# Tuning a minibinder against an anti-sigma factor antagonist

The target is an anti-sigma factor antagonist, or possibly one domain of it, from an unclassified Cyanobium.

Target sequence: MEDLYVLRPSGFIDAEKGLELRHTIGDLVAARPQDILIDCAGVDFMDSSGFGCLVATLKRVREQGRQLYLCSLSSQLRMVLELTGTDRVFTVFPGYEECLAHLRSARPLTPPPPAR

Starting binder, 94 residues: MPSKKKYTGEYKGEILRADVIDSKDYSILEFTFGDKDFFVILRKNPPKRSKVAIFDRNSNELLKFEESDKKLSIEEIIEMLLKFEGLKIELKEV

Structure prediction before any mutation:
């Protein structure tokens, strides 16, 4: 799990917060070989500018060969993804622990150590 | 590619603004009218039907969720929002 960087934004993902996330994550994936999790447990709402930044962030992370995960979405955030059709593009977990459990079972794209 | 569009106008002395991100499959509309602030998501090309969700941005509550057999335009969504607010305001005036 040292391969995962976790960000925990809070409040409102608007243009300012979304740009901040985009820049922070962009710098992280350019400098380090980590995947990114955005834990949205503290996020109440996402507006159109924040959504646009989130989509741009996903594209940037994938262009660097890394994965972007989301978890703990409020009902509003889930509905934004569902109605925009981006729920099929983002990888979303119910919570942080479910994301960790998935990563343990799925293993990174790098070859895992031999089981035997 | 999503396009950004802006609408402005006036209804019964109040300033109306709508900021829209518009794409082939969806639109997101941020609509203000007086002290009301709505966040609207429109799914244009669902497998079967269009879908619209309307949120009050001040309370973060879902105010309305509807499905429609026809594709809804941004102008129709603005009209729906005006009727939603207008039903409350216009019923009092009429």
């Amino acid at each position: 799990m040292e391969d995962l960087y976790v960000l925990r934004p809070s409040g409102f993902i608007d243009a300012e917060k979304g740009l901040e996330l985009r820049h922070t994550i962009g710098d992280l994936v350019a400098a380090r070989p980590q995947d990114i999790l955005i834990d949205c447990a503290g996020v109440d709402f996402m507006d159109s500018s924040g959504f646009g930044c989130l989509v741009a962030t996903l594209k940037r992370v994938r262009e660097q060969g890394r994965q972007l995960y989301l978890c703990s979405l409020s009902s509003q955030l889930r509905m934004v993804l569902e109605l925009t059709g981006t729920d099929r593009v983002f990888t979303v977990f119910p919570g942080y622990e479910e994301c960790l459990a998935h990563l343990r079972s799925a293993r990174p794209l790098t070859p895992p150590p031999p089981a035997r | 590619m999503p396009s950004k569009k802006k609408y402005t106008g006036e209804y019964k002395g109040e300033i109306l603004r709508a900021d829209v991100i518009d794409s082939k499959d969806y639109s997101i509309l941020e609509f203000t009218f007086g002290d009301k602030d709505f966040f609207v998501i429109l799914r244009k090309n669902p497998p079967k039907r269009s879908k619209v969700a309307i949120f009050d941005r001040n309370s973060n509550e879902l105010l309305k969720f509807e499905e429609s057999d026809k594709k809804l335009s941004i102008e129709e969504i603005i009209e729906m929002l005006l009727k939603f607010e207008g039903l409350k305001i216009e019923l009092k005036e009429v």

The site on the target runs from a loop carrying F45 and D47, across a helix bearing S48 and F51, to another helix presenting Q76, M79, V80, L83 and T84. The binder covers it mainly with side chains from its beta strands.

Nothing here is measured: the structures are computational predictions, and each outcome is an assessment of the modelled interface.

Each variant is built from, and compared with, the best design so far, called the reference. All changes are in the binder, and target residues are identified as such.

## 1. R43K

Problem: What happens when R43K puts a shorter positive side chain on strand 4?

Solution: The change is predicted to be tolerated, ranking about level with the reference, which stays. Lysine rests against target L83 as arginine does, although Y26 loses touch with target F51. Both side chains have a hydrocarbon stem, which probably suffices to cover the leucine.

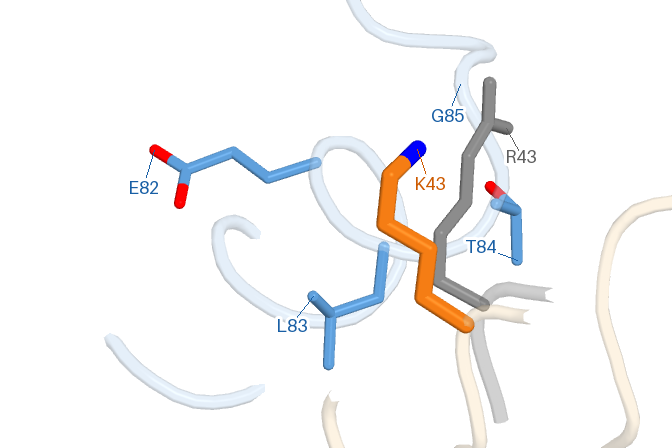
R43K beside target L83, T84 and G85, with the old side chain in gray, the new one in orange and target residues in blue. These views use one predicted model apiece and draw its polar contacts as dashes; a bond that most other predictions lack is treated as absent in the text.

## 2. N60R

Problem: How does the binder fare with N60R, a longer, charged residue on strand 6?

Solution: N60R is predicted to be advantageous and joins the reference. Asparagine touches only target F45. Arginine keeps that contact, extends to target F12 and forms a salt bridge with target D44. Its long stem and positive tip seem well matched to aromatic rings beside an acid.

Elsewhere, F39 gains contact with target M46 and R57 with target D47. Target S48 loses its contact with I21 and the hydrogen bond from its backbone to E30.

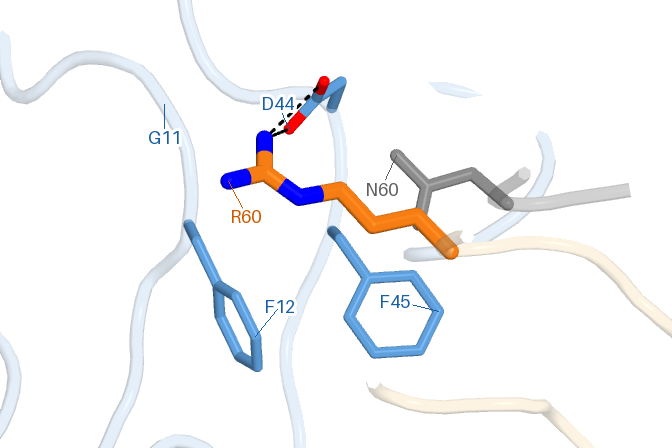
N60R with target G11, F12, D44 and F45.

## 3. E30L/R43Q/E61Y

Problem: What comes of combining E30L on strand 3, R43Q on strand 4 and E61Y on strand 6?

Solution: Together they are predicted to be severely damaging, and none is kept. E30 sits near the like-charged target D47 but hydrogen bonds to target S48. Leucine removes both the repulsion and the bond, and only grazes those residues.

Q43 stays against target L83, bonds to its backbone and no longer holds a positive charge near target R88. Y61 finds no lasting contact. Losing the polar partner for target S48 may matter, but no single change can be blamed.

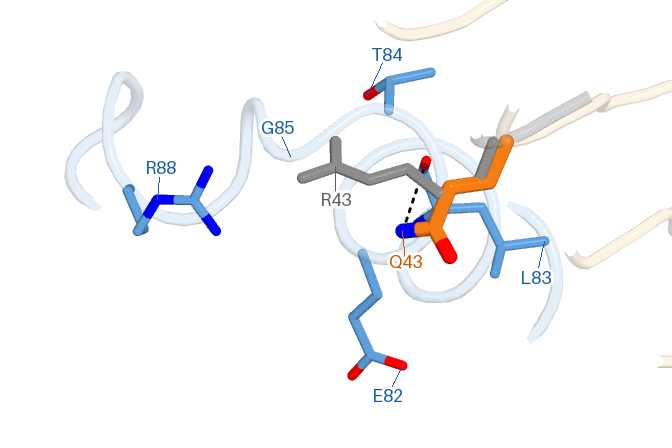
R43Q, one of this variant's changes, with target E82, L83, T84 and R88.

## 4. E30Y

Problem: What does E30Y do by placing an aromatic ring on strand 3?

Solution: The predicted effect is severely damaging, so E30 remains. Glutamate's hydrogen bond to target S48 gives way to a complex that cannot be modelled with confidence, leaving no new contacts to interpret. Tyrosine can also hydrogen bond, but its rigid ring may be too bulky beside target D47 and S48.

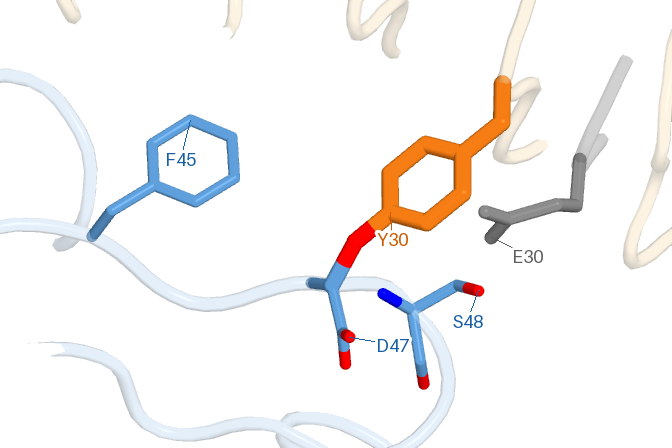
E30Y with target F45, D47 and S48.

## 5. R43F/F55H/R57H

Problem: How does R43F/F55H/R57H fare, changing strand 4, strand 5 and the loop that follows?

Solution: This combination is predicted to be highly damaging and is dropped. In the reference, R43 lies on target L83, F55 covers target F45, Q76 and M79, and R57 forms a salt bridge with target D47.

The variant has no reliable binding pose. Histidine is more polar than phenylalanine, and shorter than arginine and usually neutral, so both packing and charge pairing could suffer. The individual effects cannot be separated.

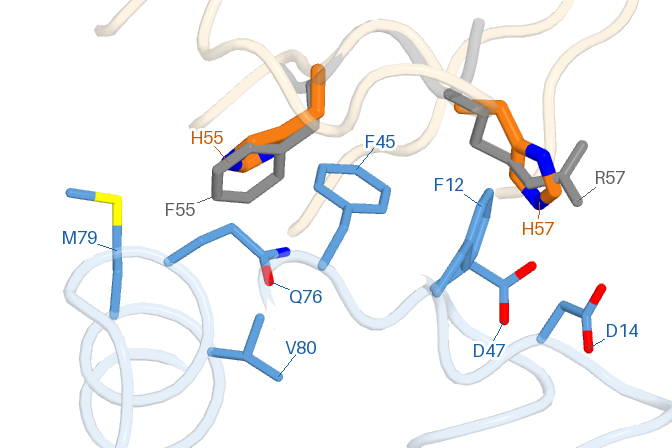
F55H and R57H, with the variant laid onto the earlier design's pose, near target F12, F45, D47, Q76 and M79.

## 6. R57L

Problem: What follows when R57L makes a loop residue hydrophobic?

Solution: R57L is predicted to be damaging, and the reference is unchanged. Arginine touches target F12 and pairs with target D47, whereas leucine contacts only target F45. F39 also loses target M46, though E30 regains its bond to the backbone of target S48. The likely lesson is that extra hydrophobic contact does not replace a positive partner for the aspartate.

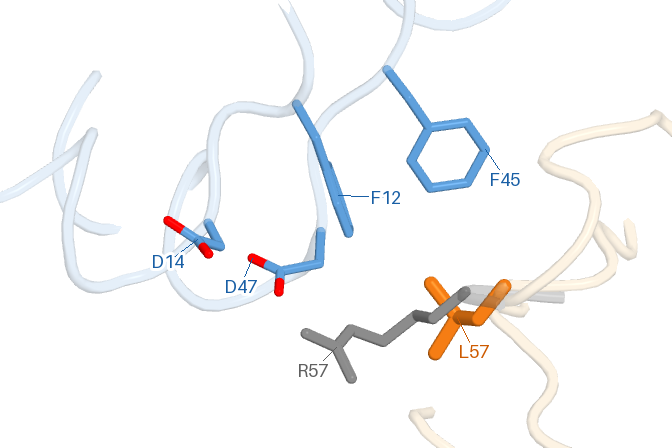
R57L with target F12, D14, F45 and D47.

## 7. E30N

Problem: What is the effect of E30N, which trades an acid for a shorter, neutral amide?

Solution: The prediction is advantageous, and this variant becomes the reference. Glutamate bonds to target S48 while holding a negative charge near target D47. Asparagine sits against that aspartate and hydrogen bonds to it, as well as to target S48, including its backbone.

An amide can both donate and accept hydrogen bonds, so it appears to turn a repulsive neighbour into a partner without adding bulk. The gain comes despite L62 losing contact with target M79.

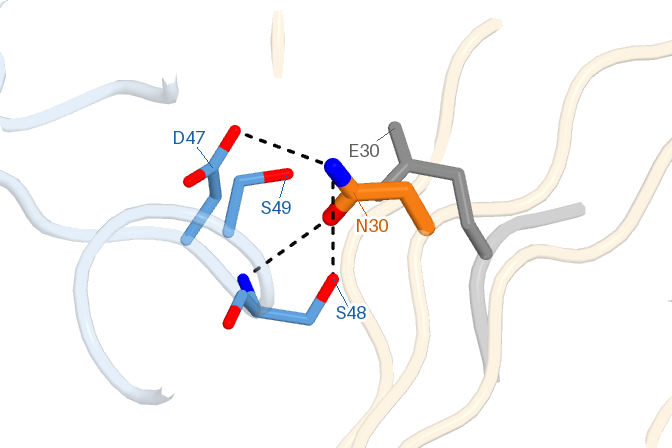
E30N with target D47, S48 and S49.

## 8. Y26F/I28V/L29M

Problem: How does strand 3 respond to Y26F/I28V/L29M?

Solution: The set is predicted to be advantageous, and all three changes carry forward. F26 covers target F51 and T84 as tyrosine does, while V28 keeps isoleucine's contacts with target S48 and F51. Position 29 only brushes target S48, before and after.

The new feature is a hydrogen bond from N30 to target S49. Trimming a hydroxyl and a methyl group may let the strand settle better, but the credit belongs to the set.

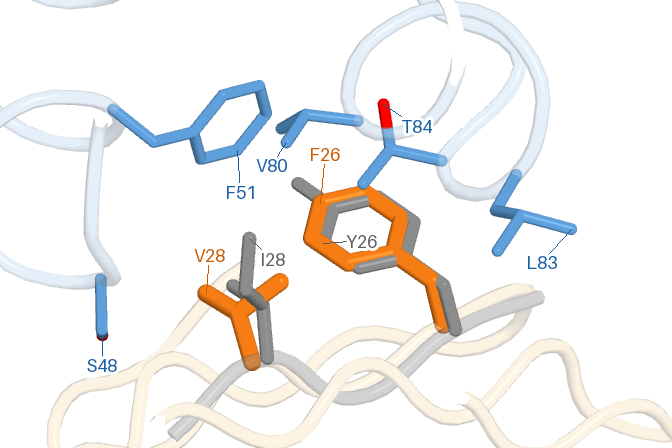
I28V and Y26F with target S48, F51, V80, L83 and T84.

## 9. F55Y/D56S/R60M

Problem: What results from F55Y and D56S on strand 5, together with R60M on strand 6?

Solution: The trio is predicted to be damaging and is set aside. Y55 retains contact with target F45, Q76 and M79, and position 56 remains peripheral. M60 still lies on target F12 and F45 but cannot form arginine's salt bridge with target D44.

I41 and F65 pick up target M79, while F39 loses target M46. The missing salt bridge is a plausible cause, though this variant does not isolate it.

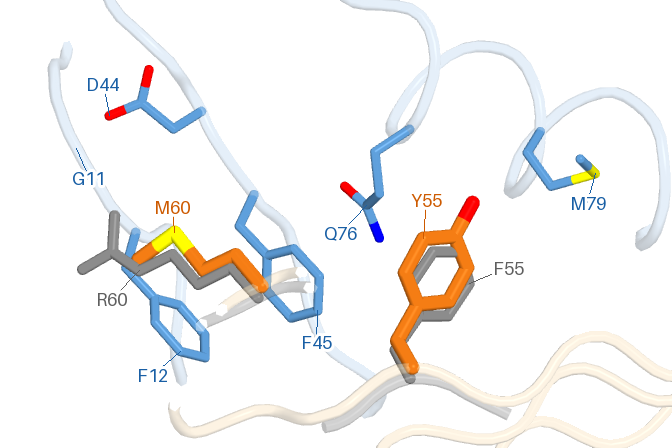
R60M and F55Y with target F12, D44, F45, Q76 and M79.

## 10. F39Y

Problem: What happens when F39Y adds a hydroxyl on strand 4?

Solution: Severely damaging is the prediction, so phenylalanine stays. Both rings contact target F45, M46, D47, S48 and V80, and I21 even gains target G52, so the contacts do not explain the drop. One possibility is that this central position buries the hydroxyl without a suitable hydrogen bond partner.

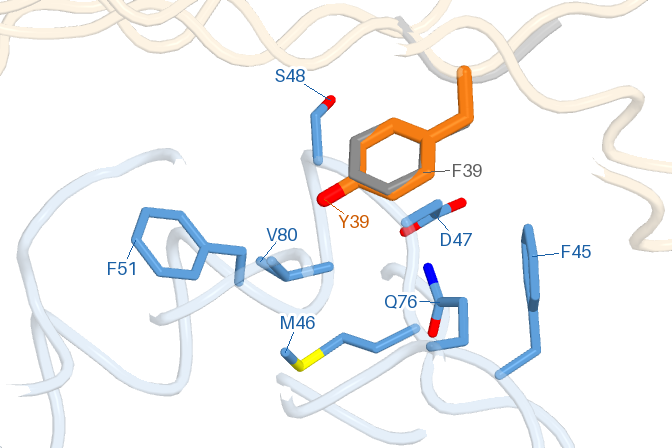
F39Y with target F45, M46, D47, S48 and V80.

## 11. F55W

Problem: How does the larger ring of F55W fare on strand 5?

Solution: Tryptophan is predicted to be tolerated, with no clear gain, and is not adopted. It covers target F45, Q76 and M79 just as phenylalanine does, and F65 adds contact with target M79. This patch seems to have room for a larger aromatic without rewarding it.

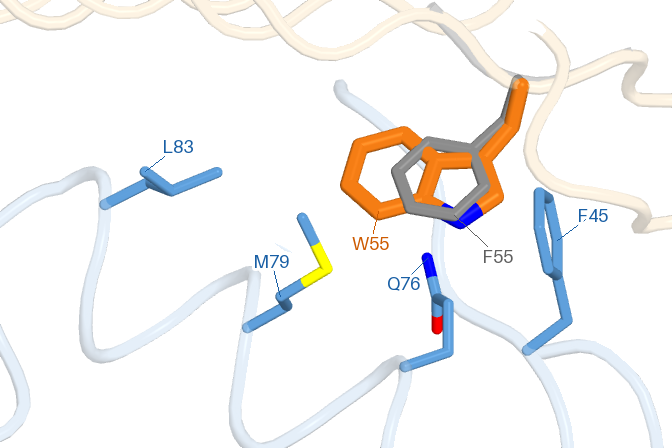
F55W with target F45, Q76, M79 and L83.

## 12. R43K

Problem: What does R43K do now that the reference has changed around it?

Solution: Once again it is predicted to be tolerated, and R43 is retained. Arginine now hydrogen bonds to the backbone of target L83 and T84, while lysine simply rests on target L83. Since the variants rank about equally, those bonds seem dispensable, or offset by lysine's packing.

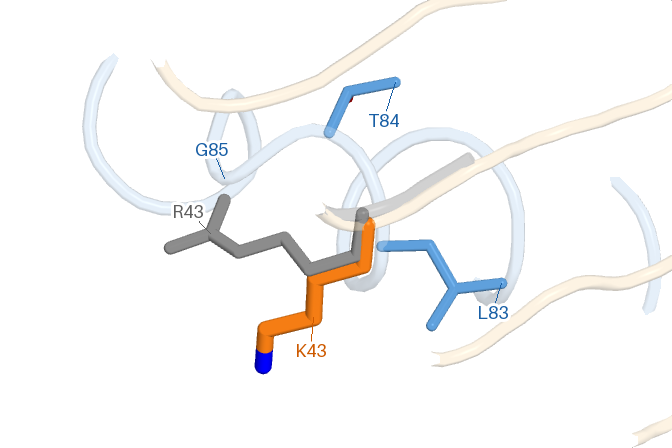
R43K with target L83, T84 and G85.

## 13. S59T

Problem: What is the effect of S59T, an added methyl group in a loop?

Solution: The change is predicted to be neutral and is not kept. Neither serine nor threonine makes lasting contact with the target, even though neighbouring R60 does.

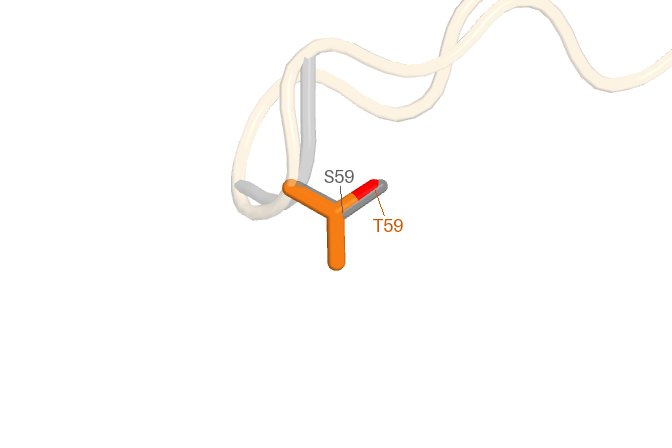
S59T, with no target residue close enough to be drawn.

## 14. L87K

Problem: What comes of L87K, which puts a charge on the binder's helix?

Solution: Lysine is predicted to be tolerated, and the reference stands. Neither residue engages the target, which probably explains the level result. That says little about the effect on the binder's own stability.

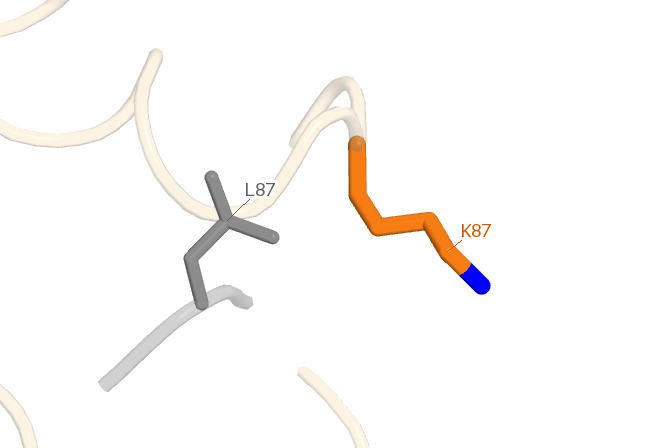
L87K, with the old binder laid onto the new pose and no target residue close enough to be drawn.

## 15. S68I

Problem: How does S68I, a branched hydrophobic residue on strand 6, affect the design?

Solution: The prediction is essentially unchanged, so serine stays. Isoleucine, like serine, has no stable contact with the target, and its added hydrophobic surface has no evident partner there.

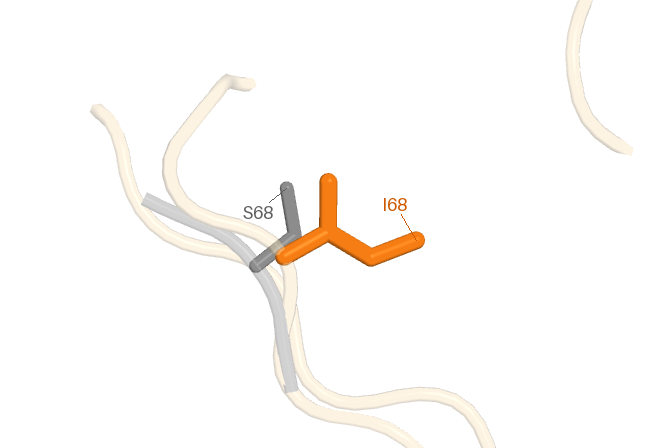
S68I, with no target residue near enough to be shown.

## 16. N30F

Problem: What happens when N30F replaces the amide on strand 3 with a phenyl ring?

Solution: N30F is predicted to be severely damaging, and asparagine is retained. N30 hydrogen bonds to target D47, S49 and the backbone of target S48, whereas the variant yields no trustworthy pose. Phenylalanine's side chain cannot make such bonds and, like tyrosine, may be too large here.

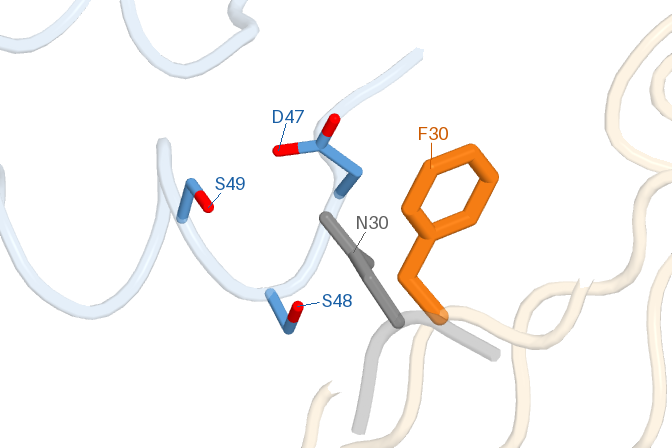
N30F with target D47, S48 and S49.

## The final design

The best design is variant 8, carrying Y26F/I28V/L29M/E30N/N60R. It ranks far above the start, and its interface is predicted with confidence.

Final sequence: MPSKKKYTGEYKGEILRADVIDSKDFSVMNFTFGDKDFFVILRKNPPKRSKVAIFDRNSRELLKFEESDKKLSIEEIIEMLLKFEGLKIELKEV

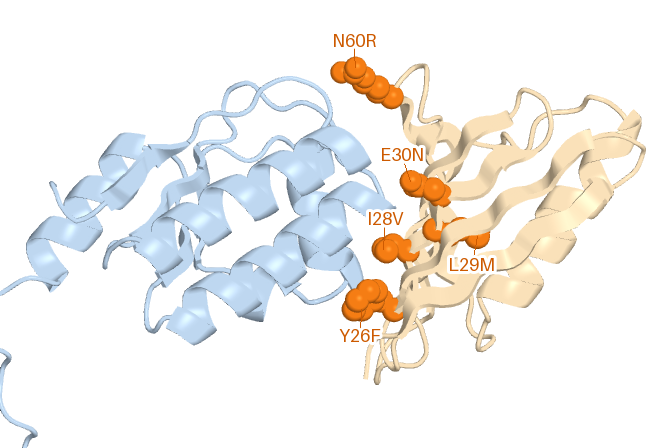
The whole final complex, with the target in pale blue, the binder in pale orange and side chains that differ from the start as orange spheres.

## What this target wants from a binder

The predictions favor a hydrophobic centre with carefully matched polar residues alongside. F39 sits in the middle, against target F45 through S48 and V80. F26 and V28 cover target F51, while I41, K51 and F65 surround target L83. Position 55 suits phenylalanine or tryptophan over target F45, Q76 and M79, and position 43 accepts arginine or lysine.

Around the target's acidic loop, the models favor a small, neutral hydrogen bonder at position 30 and arginines at 57 and 60, pairing with target D47 and D44 respectively. They disfavor an acid or an aromatic ring at 30, tyrosine at 39 and the loss of those salt bridges. The changes tried at 59, 68 and 87, which make no steady contact with the target, offer no predicted gain.